# Shaping a minibinder for a Burkholderiaceae SH3b domain-containing protein

The target, an SH3b domain-containing protein from Burkholderiaceae: MSVAAQIVVAAQTAAANSVPIQRTVSDGPFTVVAGGLGSGETVTMQVQDASGNWQNVPSAIAPQLGSTVPALVMAYPGIFRFAKTATAAAVGVVLYSI

The starting binder, 90 residues long: SQADQQRFYKRYKRKALEYIIREAKRRGKRMRDLSEEDAAEIVELILEGFEFPSDDVRSFFKIMLRENFSQFVDEAERLERELRRRGLYQ

Structure prediction before any mutation:
């Protein structure tokens, strides 16, 4: 079993959006982790629509990451990004795939 | 849960592929020759075949199908070839 890790947001205190990440229909599910989020600090998964605009992925599909939910699993293809709020500690966002 | 998402996607994907195969035949076209208008119509037919817990979830699945339609067509072509090989093609 091989697990690839990709830093999509470098650990930092500033608010930041990742670069677009494409997952194709043939790609398998992936996990996103953001450890160290404090109260009210989040990472939100977004999907790009046909007009090039970013829409929040519904929480039923991908929960907003926070202090009590530091990881999500995504099974579906799309062009995604991860929007991090400002954080007190340096927090990064890492994507793991097989 | 991860298992629930994967199970739903597998069922959803299979139904989507079956619709693409069927609709291409009904329209008298090869799957790779489906137009943007054909794709939009087929996507709506697929979405109508499922119940979604909310409008935002339905919108996500619509985005997924529309933005990845050519990849779903590639998968549908593979499914059709497999069904023909097994003699299950209708």
């Amino acid at each position: 079993m091989s697990v690839a890790a990709q830093i999509v947001v470098a650990a930092q205190t500033a608010a930041a959006n990742s670069v677009p990440i494409q997952r194709t229909v043939s790609d398998g599910p992936f996990t996103v982790v953001a450890g160290g989020l404090g109260s009210g600090e989040t990472v939100t998964m977004q999907v790009q629509d046909a007009s090039g605009n970013w829409q929040n992925v519904p929480s039923a599909i991908a929960p907003q990451l926070g202090s009590t939910v530091p990881a999500l699993v995504m099974a579906y293809p799309g062009i995604f990004r991860f929007a991090k709020t400002a954080t007190a500690a340096a927090v990064g966002v890492v994507l793991y795939s097989i | 849960s991860q298992a629930d998402q994967q199970r739903f996607y597998k069922r959803y994907k299979r139904k989507a592929l079956e619709y693409i195969i069927r609709e291409a035949k009904r329209r008298g076209k090869r799957m790779r020759d489906l137009s943007e208008e054909d794709a939009a119509e087929i996507v709506e037919l697929i979405l109508e075949g499922f119940e979604f817990p909310s409008d935002d979830v339905r919108s996500f699945f619509k985005i997924m199908l529309r933005e990845n339609f050519s990849q779903f067509v590639d998968e549908a072509e593979r499914l059709e070839r497999e069904l023909r090989r097994r003699g299950l093609y209708q």

The site on the target is largely nonpolar. Its strands supply Val47, Asp49, Val73 and Phe80, while its loops supply Thr24, Val25, Ala50, Val57, Pro58, Ile61, Tyr76 and Pro77. The binder meets it with helices 1 and 3.

All structures and binding effects here are computed, not measured. Each step is compared with the baseline, the best design so far.

## The contact faces of helices 1 and 3

Should Gln5→Phe, Lys13→Met and Asp56→Met be adopted in step 1, the target is predicted to be held far more weakly. Binder Gln5 hydrogen-bonds to the backbone of target Ile61, which a phenyl ring cannot do. Binder Lys13 grazes target Val25, and binder Asp56 rests against target Pro58. The variant has no reliable pose, so its new contacts are unknown.

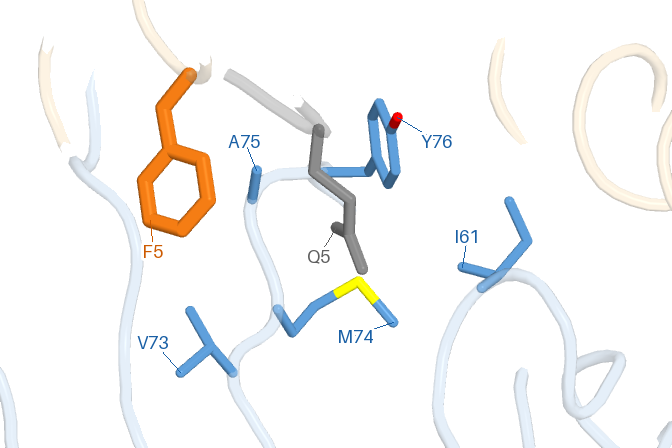
Gln5→Phe overlaid on the earlier pose near target Ile61 and Tyr76, with the old side chain gray, the new one orange and target residues blue. Throughout, dashed lines are the polar contacts of just the one model drawn; the text goes by what most predictions agree on, which may be fewer bonds.

Due to Tyr9→Ile, Ile63→Leu and Glu67→Tyr in step 2, the modelled interaction is severely undermined. In the baseline, binder Tyr9 lies against target Tyr76 and Pro77, binder Ile63 against target Val47 and Asp49, and binder Glu67 against target Ala50. Losing one ring and adding another may spoil the fit, but no dependable complex emerges to show this.

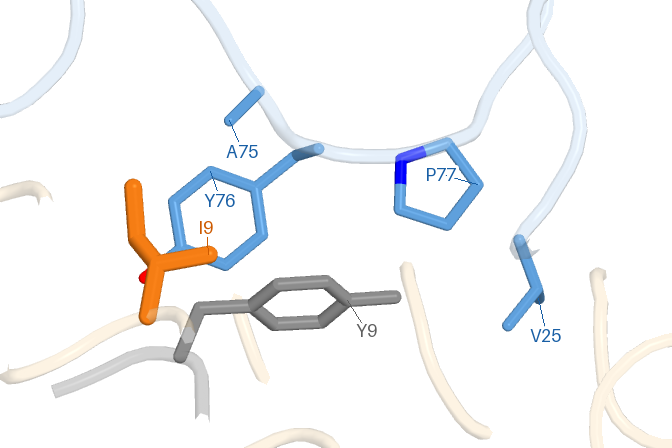
Tyr9→Ile beside target Val25, Tyr76 and Pro77.

In step 3, the predicted grip of the Gln5→Glu, Asp56→Glu and Gln71→Lys variant loosens sharply. Both binder glutamines hydrogen-bond to target backbone, Gln5 at Ile61 and Gln71 at Val25. Their replacements bring charge to these spots, while position 56 grows longer. The variant's placement is uncertain, and no single swap can be blamed.

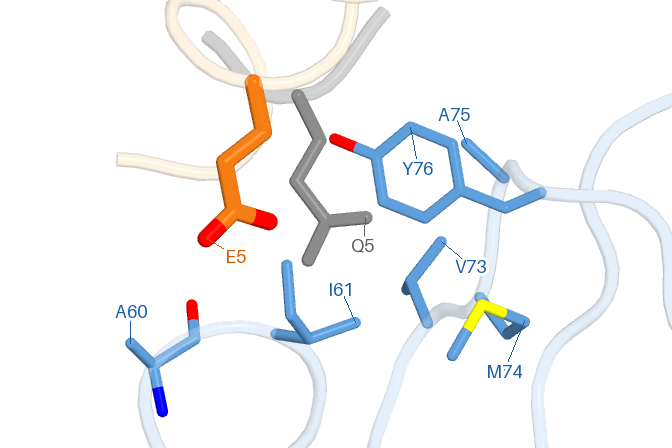
Gln5→Glu beside target Ile61, Val73 and Tyr76.

## Binder Phe60 and the surrounding face

For step 4, consider Gln5→Asn with Phe60→Leu, which tends to worsen predicted binding greatly. Binder Phe60 sits among target Val47, Val57, Pro58, Ile61, Tyr76 and Phe80. Leucine keeps the hydrophobic character but probably fills this patch less well, and asparagine shortens the reach of position 5. The model cannot place the variant with confidence.

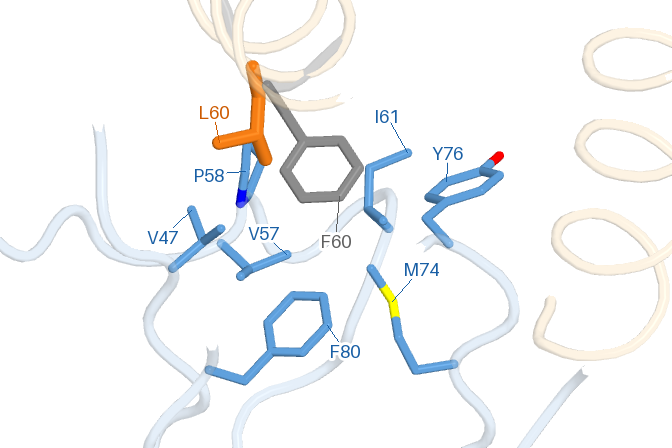
Phe60→Leu among target Val47, Ile61, Tyr76 and Phe80.

Scoring Phe60→Ile with Asn68→His in step 5 suggests much poorer binding to the target. Isoleucine branches near the backbone and lacks the broad face of a ring, while histidine adds bulk where binder Asn68 meets target Pro77. Either could contribute, and the pose is again unresolved.

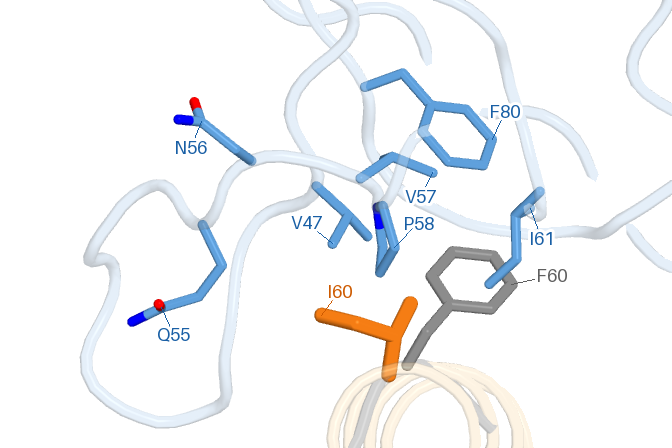
Phe60→Ile among target Val47, Pro58, Ile61 and Phe80.

In this model, step 6, Phe60→Tyr with Phe72→Leu, appears to leave the binder far worse at binding the target. The ring at position 60 survives, but its added hydroxyl may be costly to bury in a nonpolar patch. Binder Phe72, which touches target Val25, loses its ring at the same time. No trustworthy pose separates these explanations.

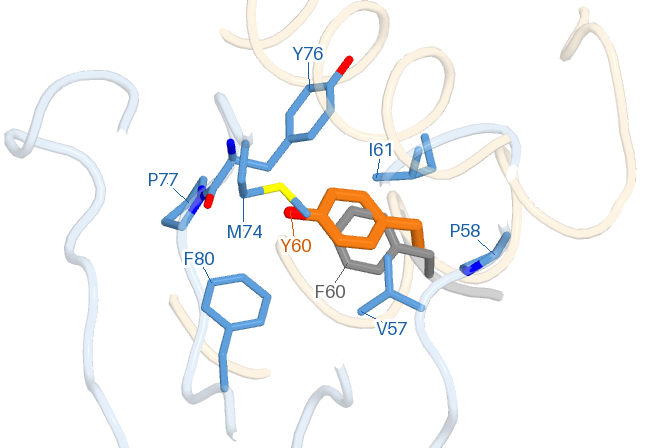
Tyr60 from Phe60→Tyr, overlaid on the earlier pose near target Ile61, Tyr76 and Phe80.

Should Tyr9→Phe and Phe72→Asn be adopted in step 7, the target is expected to be held much more weakly. Binder Phe9 keeps target Tyr76 and Pro77 and also reaches target Val25, but the small, polar Asn72 makes no lasting contact. Binder Glu67 leaves target Ala50, and binder Gln71 loses both target Thr24 and its hydrogen bond to target Val25. This end of helix 3 seems to loosen.

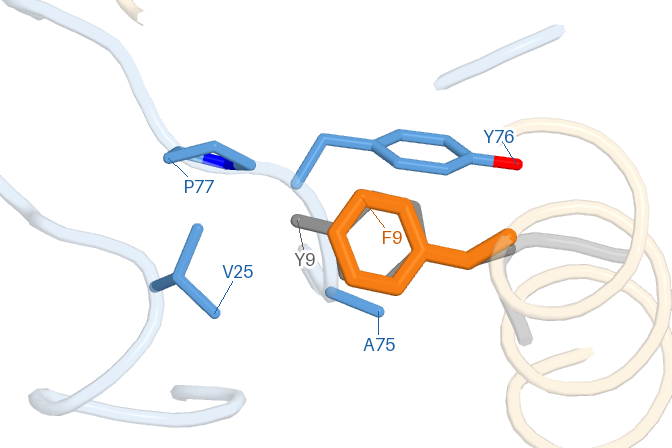
Tyr9→Phe with target Val25, Tyr76 and Pro77.

Due to Lys13→Asp and Phe60→Val in step 8, the predicted interaction is badly undermined, leaving no credible pose. Binder position 13 reverses its charge near target Val25, and valine is probably too small to cover the surface under Phe60. Every replacement of Phe60 so far has fared poorly, although each came with a second swap.

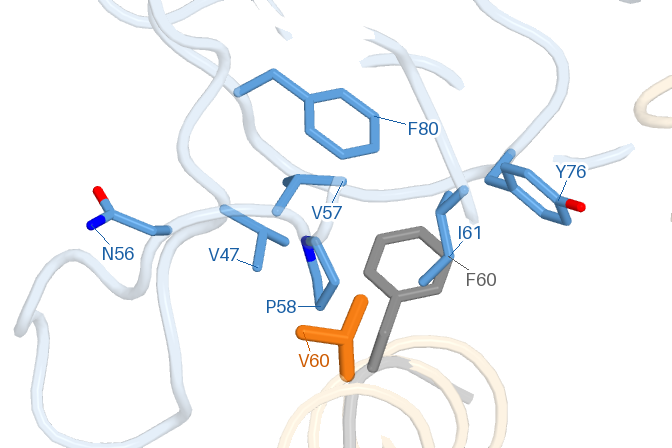
Phe60→Val among target Val47, Pro58, Ile61 and Phe80.

## Along target Pro58, Tyr76 and Pro77

In step 9, the predicted grip of the Val57→Glu variant neither tightens nor loosens appreciably. Binder Val57 touches target Pro58, whereas the longer glutamate reaches target Ile61. Binder Gln5 and Lys13 gain hydrogen bonds to the backbone of target Ala75 and Val25, respectively, without net benefit. Position 57 seems tolerant of charge, and the baseline keeps valine.

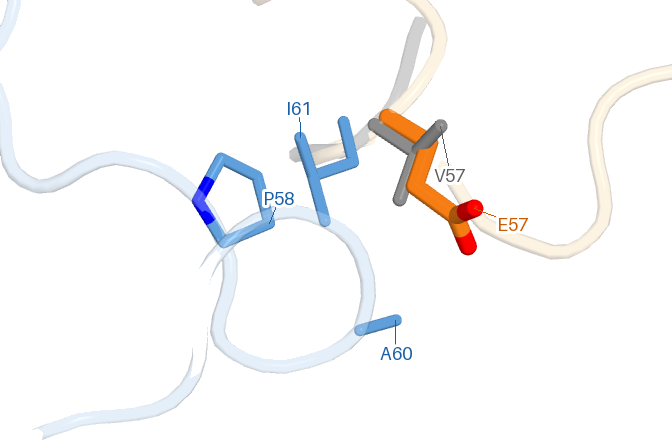
Val57→Glu beside target Pro58, Ala60 and Ile61.

For step 10, consider Tyr9→Phe by itself, which tends to leave predicted binding alone. The ring still lies against target Tyr76 and Pro77, so the hydroxyl looks dispensable. Binder Phe8 now touches target Tyr76, and binder Gln5 bonds to the backbone of target Ala75. Tyr9 stays, but this result points to Phe72→Asn as the likely cause of the loss in step 7.

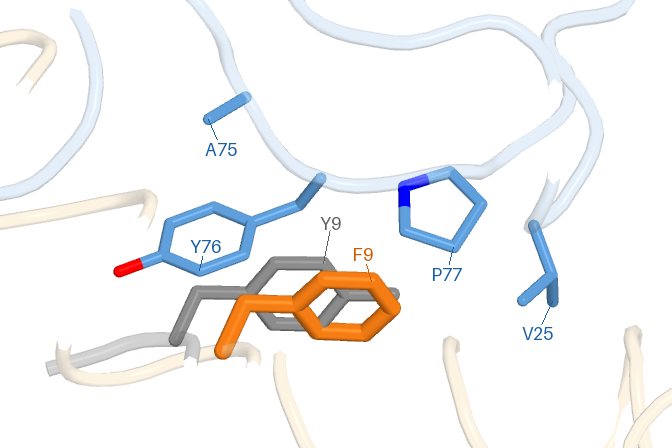
Tyr9→Phe near target Ala75, Tyr76 and Pro77.

Scoring Asn68→Thr in step 11 suggests better binding to the target. Both side chains touch target Pro77, but threonine offers a methyl group that may suit the nonpolar proline ring better than an amide does. Binder Gln5 also gains the bond to target Ala75, though that appeared in steps 9 and 10 without a gain. Thr68 joins the baseline.

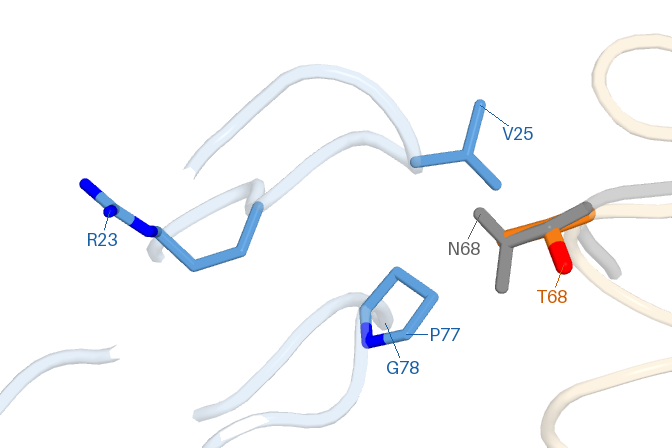
Asn68→Thr beside target Val25, Pro77 and Gly78.

In this model, step 12, Gln6→Met, Ile63→Val and Gln71→Ile, appears to leave the binder much worse at binding the target. Binder Gln6 only brushes target Pro29 and Ala75. Valine shortens binder position 63, which reaches target Val47, Asp49 and Gln55, and isoleucine cannot reproduce the side-chain hydrogen bonding of binder Gln71. With no reliable pose, the cause remains open.

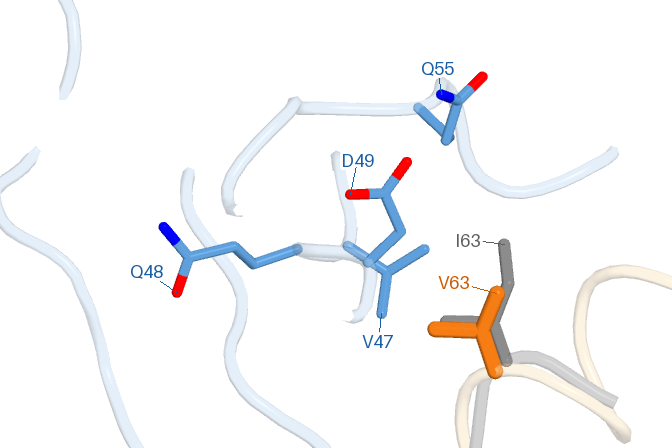
Ile63→Val beside target Val47, Asp49 and Gln55.

Should Met64→Leu be adopted in step 13, the target is predicted to be held more weakly. Both residues contact target Tyr76 and Pro77, so the contacts do not explain the loss. Flexible, unbranched methionine may simply fit these rings more closely, and the baseline keeps it.

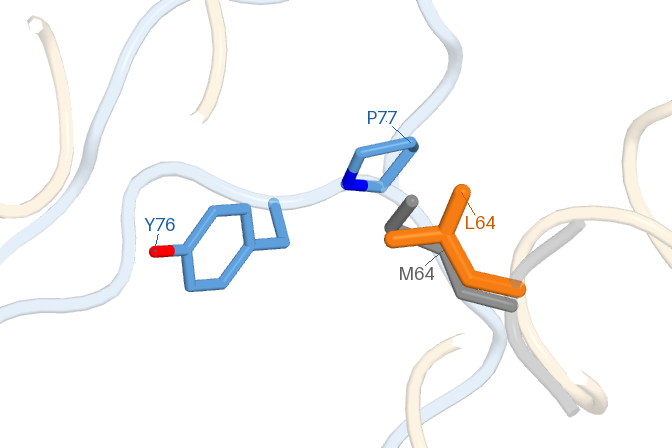
Met64→Leu against target Tyr76 and Pro77.

## The rim of the interface

Due to Gln5→Tyr and Gln71→Asp in step 14, the modelled interaction is reinforced. Binder position 5 gives up hydrogen bonds to the backbone of target Ile61, Val73 and Ala75 and lays a ring against target Ala60 and Ile61. Binder Asp71 stays against target Thr24 and Val25 but loses the hydrogen bond there.

Meanwhile, binder Gln2 reaches target Pro63 and trades packing against target Val73 for a bond to its backbone. Binder Lys13 settles against target Val25, and binder Phe61 leaves target Tyr76. New packing may outweigh the lost bonds, though neither swap is tested alone. Both enter the baseline.

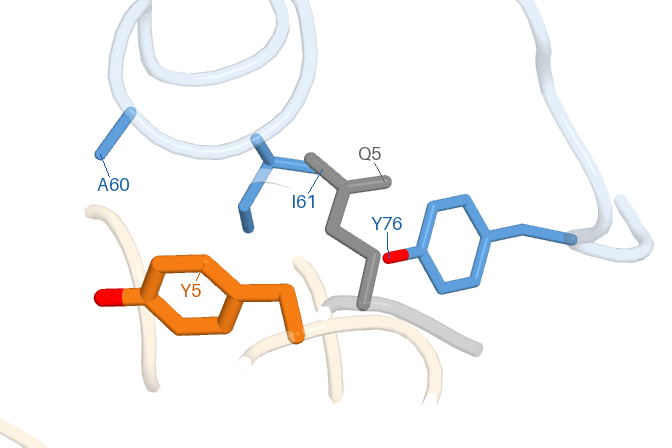
Gln5→Tyr near target Ala60, Ile61 and Tyr76, with the old binder overlaid on the new pose.

In step 15, the predicted grip of the Tyr19→Ala, Pro53→Glu and Glu67→Met variant tightens. Binder position 19 has no lasting target contact before or after, and binder Glu53, in a loop, just skims target Ala60. Binder Met67 touches target Asp49 and Ala50, as the glutamate did. Removing a negative charge beside Asp49 plausibly helps, but the credit belongs to the group, and all three swaps are carried forward.

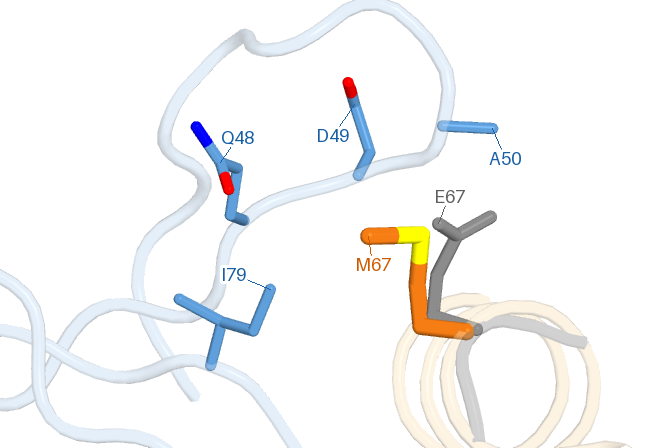
Glu67→Met beside target Gln48, Asp49 and Ala50.

For step 16, consider Gln2→Arg, Gln6→Phe and Phe72→Met, which together tend to worsen predicted binding greatly. Binder Arg2 loses the glutamine's contact with target Pro63 and its bond to target Val73. Binder Met72 keeps target Val25 but no longer reaches Pro77. Binder Phe6, whose predecessor only grazed target residues 73 to 76, meets target Pro29, and binder Tyr5 and Phe61 gain contact with target Tyr76. These additions apparently cannot offset the losses, and the baseline stands.

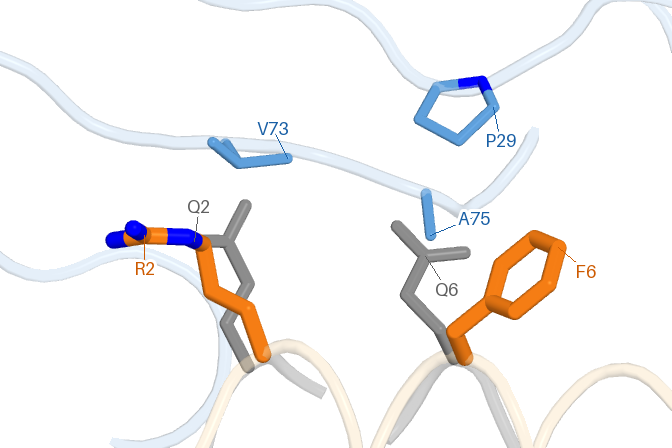
Gln2→Arg and Gln6→Phe near target Pro29, Val73 and Ala75, with the old binder overlaid on the new pose.

## The assembled interface

The best design overall comes from step 15: SQADYQRFYKRYKRKALEAIIREAKRRGKRMRDLSEEDAAEIVELILEGFEFESDDVRSFFKIMLRMTFSDFVDEAERLERELRRRGLYQ

It carries Gln5→Tyr, Tyr19→Ala, Pro53→Glu, Glu67→Met, Asn68→Thr and Gln71→Asp. Its interface is modelled with confidence, and it is predicted to bind far better than the starting binder.

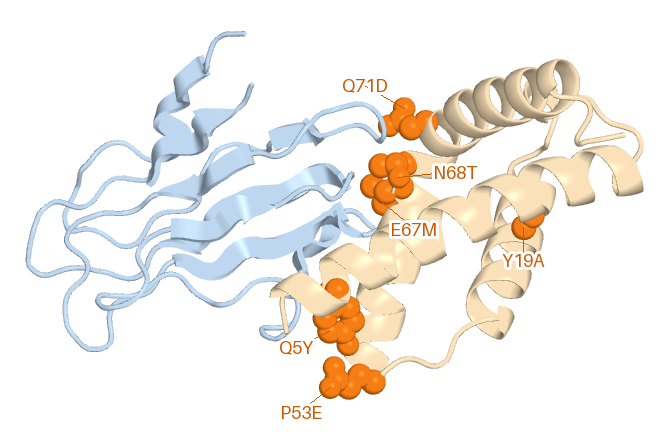
The whole final complex, with the target pale blue, the binder pale orange and side chains that differ from the start as orange spheres.

## What the target wants

The predictions favor broad nonpolar contact, centered on binder Phe60 in the patch around target Val47, Ile61 and Phe80. Target Tyr76 and Pro77 are well served by an aromatic ring at binder position 9, either tyrosine or phenylalanine, together with flexible Met64, compact Thr68 and Phe72, which also covers target Val25.

At the rim, the favored binder has Gln2 bonding to target backbone, Ile63 against target Val47, Tyr5 paired with Asp71, and uncharged Met67 beside target Asp49. The evidence for these comes only from combined swaps.

The predictions argue against leucine at binder position 64 and a small polar residue at 72. They also discourage shrinking Phe60 or giving it a hydroxyl, though neither is tested alone. Extra hydrogen bonds are no guarantee of progress, since they can appear without a predicted gain and disappear in a design that improves.